The target is a DUF7683 domain-containing protein from Hyphomicrobiales.

Target sequence: MGIYLVVSLFQRDGDGLTNMLQLEESDLQFFRETLNVPEEDPLLYGEYQINPEANEKIYQRYGFKLDLDKYDCFAGYKTDKL

Starting minibinder sequence: SMVVKFILKELSELIKKLKEGEKISKRSIAMFLNGLFELFKKYKKPDDDPKEIANILLKFADIKMKYMN

All structures and effects on binding described here are computed predictions, not laboratory measurements.

## Candidate 1: positions 27 and 30

The starting binder, our initial reference, receives isoleucine in place of Arg27 and tyrosine in place of Ala30, both in helix 2. Arg27 lies against the target's Phe10 and forms a salt bridge with its Asp72, close to the like-charged Arg12. Ala30 touches target Phe10 and Phe74.

The pair is predicted to weaken binding and is set aside. No reliable bound arrangement emerges. The lost salt bridge or the added bulk could be responsible.

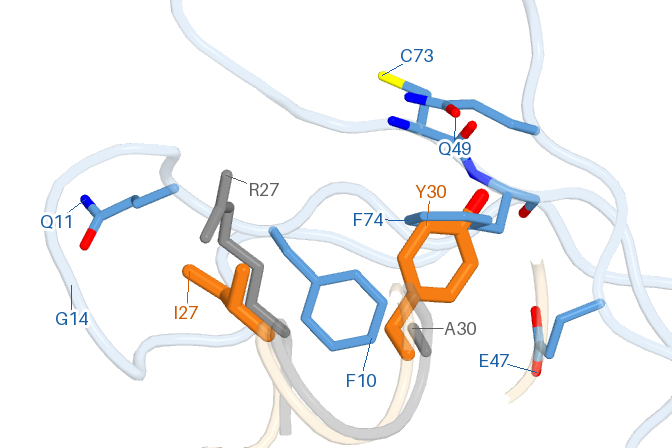
Isoleucine and tyrosine (orange) in place of Arg27 and Ala30 (gray), overlaid on the reference pose near target Phe10, Glu47 and Phe74 (blue). Only one of the repeated predictions is pictured each time, with dashes for its possible hydrogen bonds; the discussion ignores those that don't recur across predictions.

## Candidate 2: position 69

Aspartate stands in place of Asn69, the binder's last residue, which only grazes target Lys78.

Predicted binding is essentially unchanged, and the reference stays. Aspartate also just brushes Lys78, probably too loosely for the opposite charges to matter.

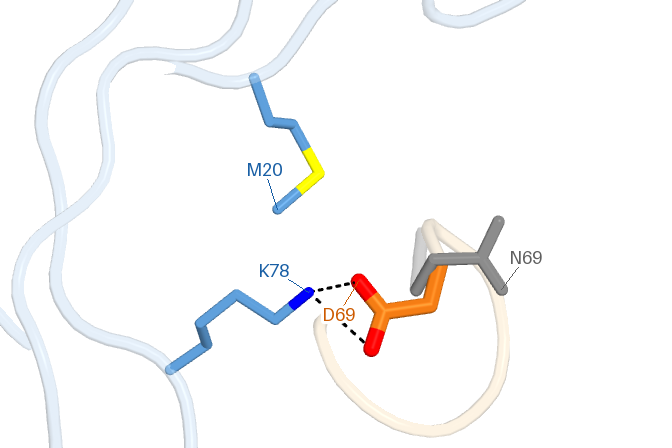
Aspartate in place of Asn69, with target Met20 and Lys78.

## Candidate 3: position 41

Helix 2 receives glutamate in place of Lys41, which hydrogen-bonds to the backbone of target Asn36 and rests against that residue and Pro38.

The predicted effect is negative, so lysine stays. The complex is not modelled with confidence, but a plausible cause is that glutamate cannot donate a hydrogen bond to a backbone carbonyl.

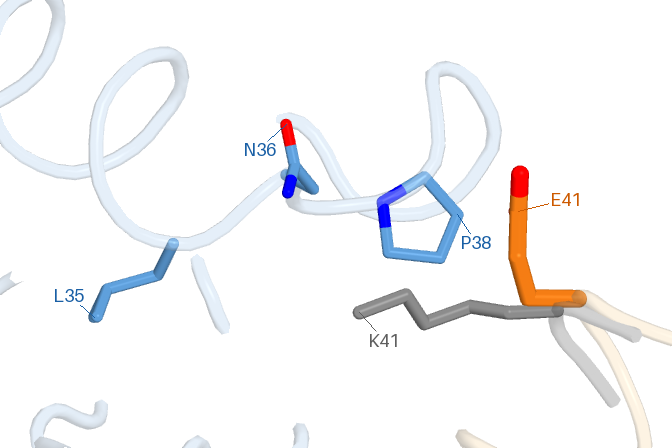
Glutamate in place of Lys41, with target Leu35, Asn36 and Pro38.

## Candidate 4: position 69

This candidate has leucine in place of Asn69, the terminal residue at the fringe of target Lys78.

The substitution is computed to be unfavorable and is dropped. The binder's placement becomes uncertain, a result that so marginal a contact does not explain.

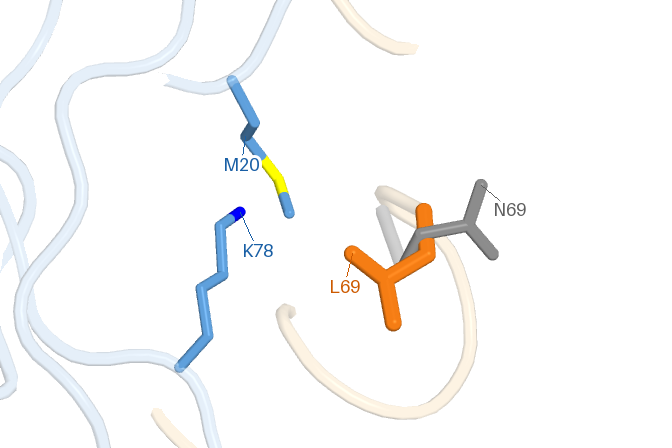
Leucine in place of Asn69, with target Met20 and Lys78.

## Candidate 5: positions 27 and 33

Helix 2 takes lysine in place of Arg27 and phenylalanine in place of Leu33. Arg27 sits among target Phe10, Arg12 and Asp72, while Leu33 leans on target Glu47.

Together they are predicted to strengthen binding greatly, and this candidate becomes the reference. Lys27 keeps the Phe10 contact and the Asp72 salt bridge, touches target Asp15, and hydrogen-bonds to the target backbone at Gln11, Arg12 and Gly14. Phe33 still meets Glu47, and binder Asn34 gains a hydrogen bond to the backbone of target Gln49. Lysine's compact ammonium group probably fits among the loop's carbonyls better than arginine's broad guanidinium, although neither substitution is tested alone.

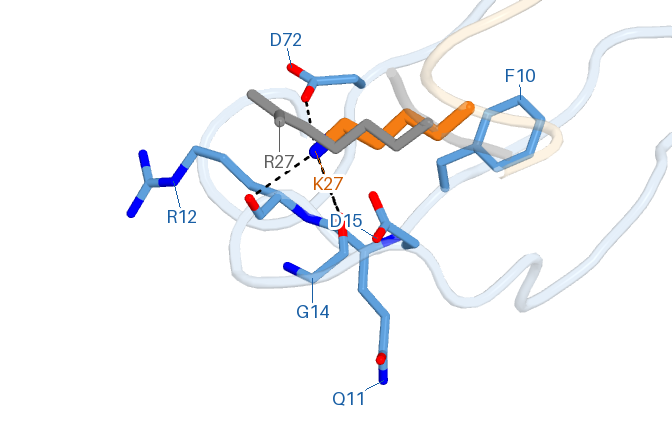
Lysine in place of Arg27, with target Phe10, Gln11, Arg12, Gly14, Asp15 and Asp72.

## Candidate 6: position 27

Phenylalanine is put in place of Lys27, which engages both that target loop and Asp72.

The predicted effect is strongly negative, and Lys27 is retained. No dependable pose is found. An aromatic ring offers neither a charge nor a hydrogen-bond donor, which suggests that this site needs polar interactions more than packing.

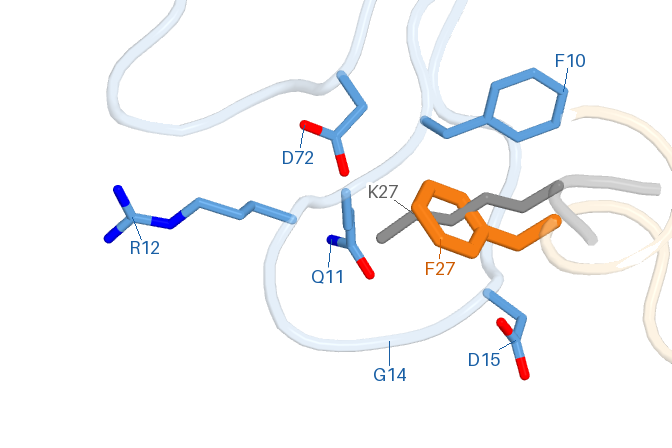
Phenylalanine in place of Lys27, overlaid on the reference pose near target Phe10, Arg12 and Asp72.

## Candidate 7: position 37

Helix 2 carries methionine in place of Phe37, whose ring contacts target Pro38, Asp41, Gly46 and Tyr48.

The substitution is computed to be favorable and joins the reference. Met37 touches just Pro38 and Tyr48, while binder Lys41 gains a hydrogen bond to the backbone of target Leu35. A flexible side chain may let the helix settle better against this loop, even with less contact of its own.

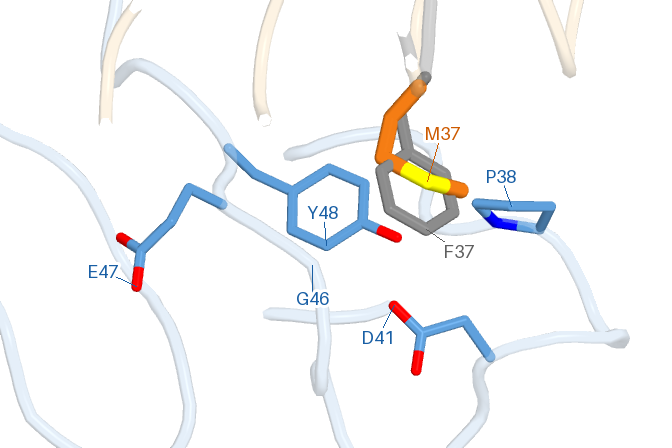
Methionine in place of Phe37, with target Pro38, Asp41, Gly46 and Tyr48.

## Candidate 8: position 64

Helix 3 receives tyrosine in place of Lys64. This lysine hydrogen-bonds to the target backbone at Leu44, Tyr45, Gly46 and Tyr77 and forms a salt bridge with target Glu47.

Tyrosine is predicted to weaken binding sharply and is not kept. The binder cannot be placed reliably, presumably because a bulky, neutral phenol cannot reproduce the ammonium group's network.

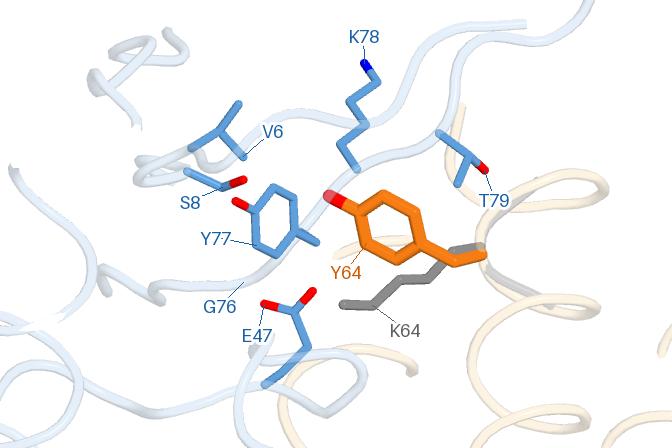
Tyrosine in place of Lys64, overlaid on the reference pose near target Glu47, Gly76 and Tyr77.

## Candidate 9: position 64

Next comes alanine in place of Lys64, the partner of target Glu47 and the surrounding backbone.

This is also computed to be highly unfavorable, and lysine remains. Again there is no trustworthy pose. Since alanine is too small to clash, the loss of lysine's interactions is the simplest explanation for both results.

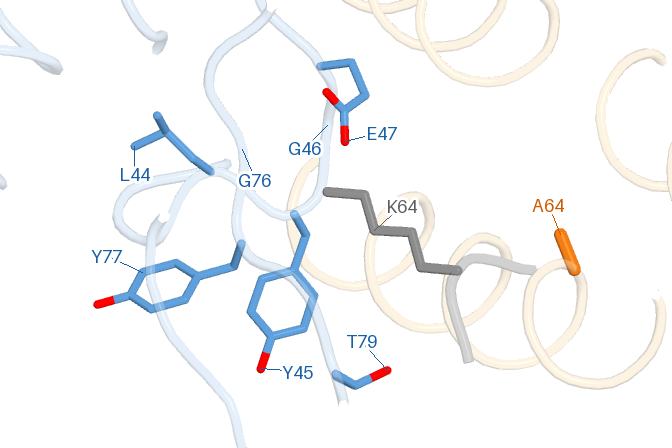
Alanine in place of Lys64, overlaid on the reference pose near target Leu44, Tyr45, Gly46, Glu47 and Tyr77.

## Candidate 10: positions 30 and 34

Helix 2 has serine in place of Ala30 and threonine in place of Asn34. Ala30 touches target Phe10 and Phe74, while Asn34 lies against Phe74 and hydrogen-bonds to the backbone of target Gln49.

The predicted effect is large and negative, so the reference stands. The binder shifts, neither new residue keeps a steady contact, and binder Lys41 loses its bond to target Leu35. Serine may be too polar for the aromatic patch, or threonine too short to reach the backbone. The pair does not separate these causes.

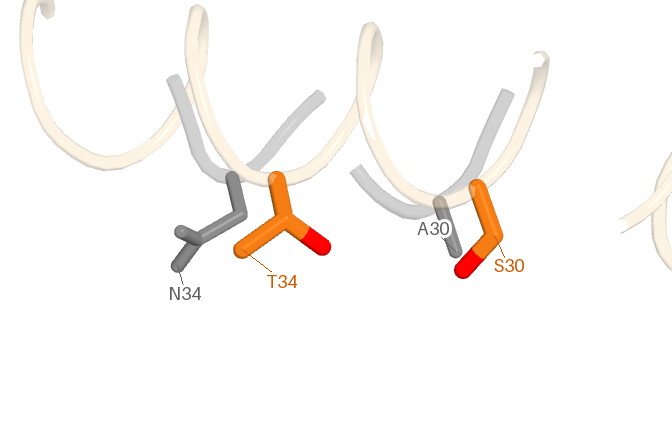
Serine in place of Ala30 and threonine in place of Asn34, with the reference binder overlaid on the new pose and no target residue near enough to draw.

## Candidate 11: position 33

Aspartate is put in place of Phe33, which rests against target Glu47.

The substitution is predicted to weaken binding severely and is discarded. The bound geometry is uncertain, but aspartate likely both removes packing surface and repels Glu47.

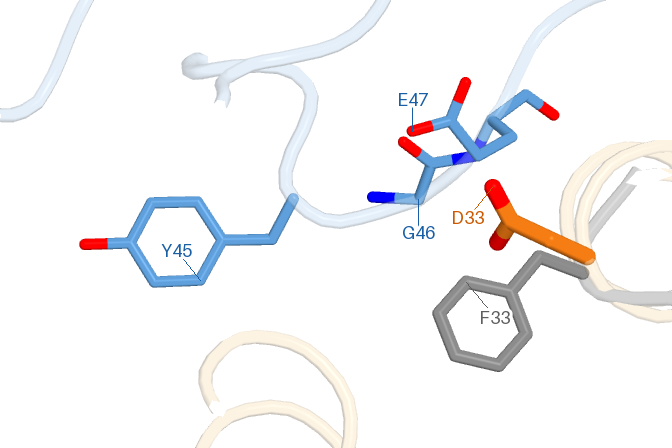
Aspartate in place of Phe33, overlaid on the reference pose near target Tyr45, Gly46 and Glu47.

## Candidate 12: positions 33 and 60

This candidate combines tyrosine in place of Phe33, beside target Glu47, with methionine in place of Phe60, which covers target Tyr45 and Gly46 from helix 3.

The combination is computed to be very unfavorable, and both phenylalanines stay. No convincing complex results. The added hydroxyl may be hard to accommodate, or the flat ring at position 60 may be needed.

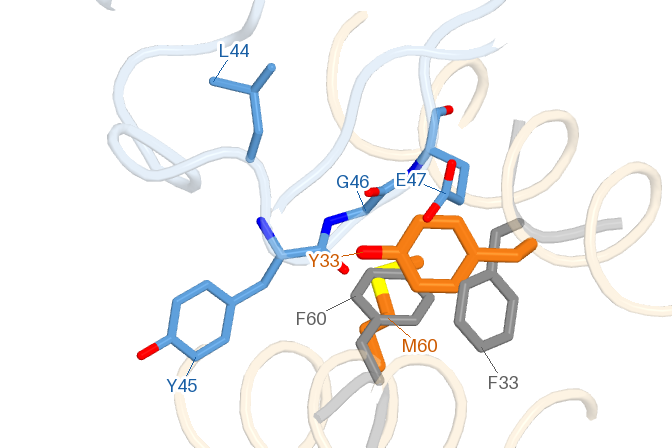
Tyrosine in place of Phe33 and methionine in place of Phe60, overlaid on the reference pose near target Tyr45, Gly46 and Glu47.

## Candidate 13: position 30

The binder takes phenylalanine in place of Ala30, which faces target Phe10 and Phe74.

The predicted effect is about neutral, and alanine is kept. The ring preserves those contacts and also reaches target Ser8 and Glu47. There appears to be room here, but filling it brings no evident gain.

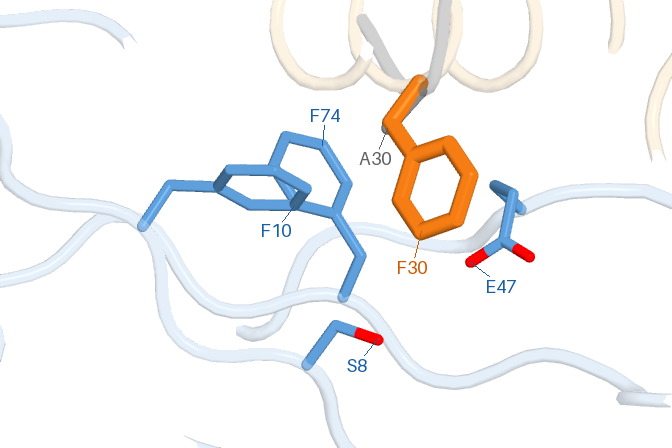
Phenylalanine in place of Ala30, with target Ser8, Phe10, Glu47 and Phe74.

## Candidate 14: position 31

Helix 2 receives isoleucine in place of Met31, a neighbor of target Phe74.

Computed binding hardly changes, and the reference holds. Isoleucine meets the same ring, apparently an equivalent contact. A new hydrogen bond from binder Asn69 to target Lys78 brings no net benefit.

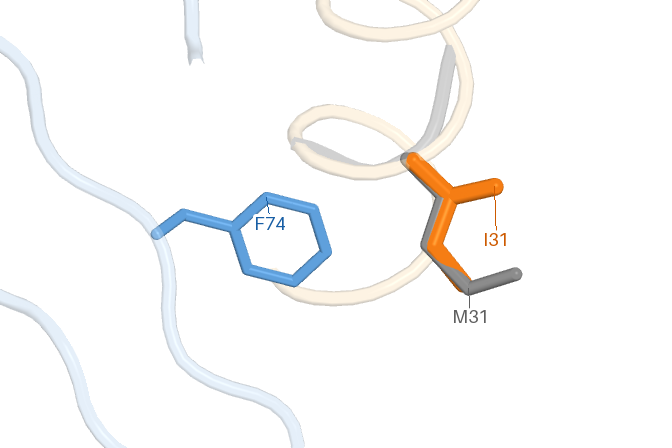
Isoleucine in place of Met31, with target Phe74.

## Candidate 15: position 31

Glutamate now stands in place of Met31, at the same contact with target Phe74.

This too is computed to be roughly neutral, so methionine stays. Glutamate still touches Phe74, despite lying near the like-charged target Asp72. The position may be exposed enough for water to screen the charge.

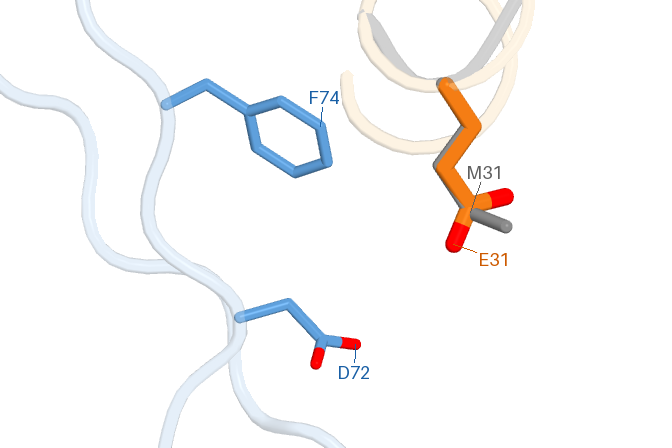
Glutamate in place of Met31, with target Asp72 and Phe74.

## Candidate 16: position 26

At the start of helix 2, methionine is put in place of Lys26, which lies against target Phe10.

The substitution is predicted to strengthen binding and enters the reference. Met26 keeps the Phe10 contact, while binder Ala61 and Lys64 gain packing against target Tyr77. Lys26 had no salt bridge to the target, so a nonpolar chain probably suits the ring better.

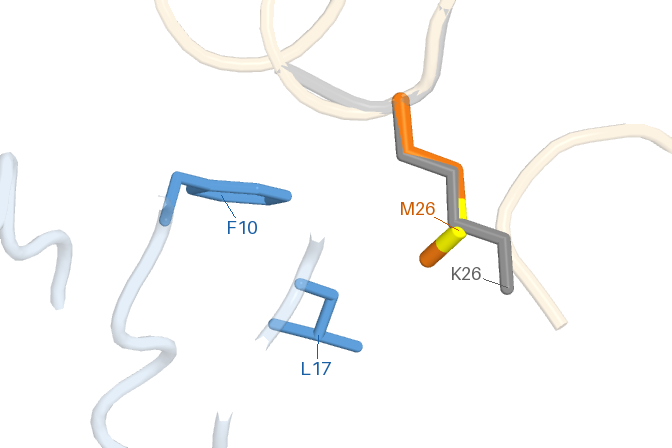
Methionine in place of Lys26, with target Phe10 and Leu17.

## The final design

Candidate 16 is the best overall, with predicted binding far stronger than that of the starting design. It carries Met26, Lys27, Phe33 and Met37.

Final sequence: SMVVKFILKELSELIKKLKEGEKISMKSIAMFFNGLMELFKKYKKPDDDPKEIANILLKFADIKMKYMN

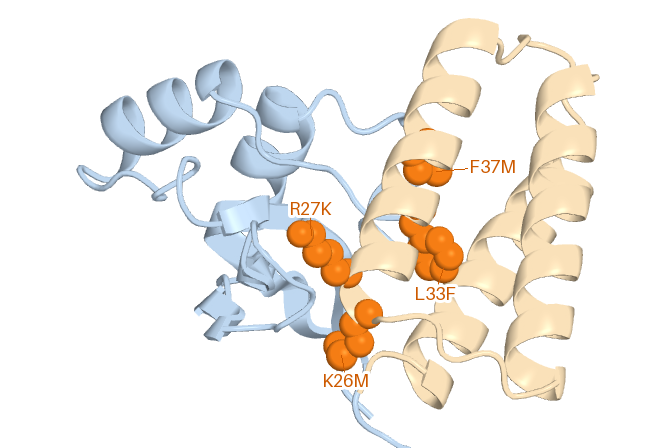
The final complex, with the target pale blue, the binder pale orange and the side chains that differ from the start as orange spheres.

## What the target wants

The predictions favor lysines that meet target backbone carbonyls. Binder Lys27 and Lys64 combine these hydrogen bonds with salt bridges to target Asp72 and Glu47, respectively, and binder Lys41 bonds to the backbone of target Leu35 and Asn36. Aromatic residues at 27 or 64, alanine at 64 and glutamate at 41 are all disfavored.

Around these anchors, the predictions favor nonpolar packing: methionine at 26 against target Phe10, methionine at 37 against target Pro38 and Tyr48, and phenylalanines at 33 and 60 along the target loop from Tyr45 to Glu47. They argue against aspartate at 33, against tyrosine at 33 paired with methionine at 60, and against serine at 30 paired with threonine at 34, so binder Asn34 is prudently kept. There is more latitude at position 30, which accepts alanine or phenylalanine, and at 31, which accepts methionine, isoleucine or glutamate.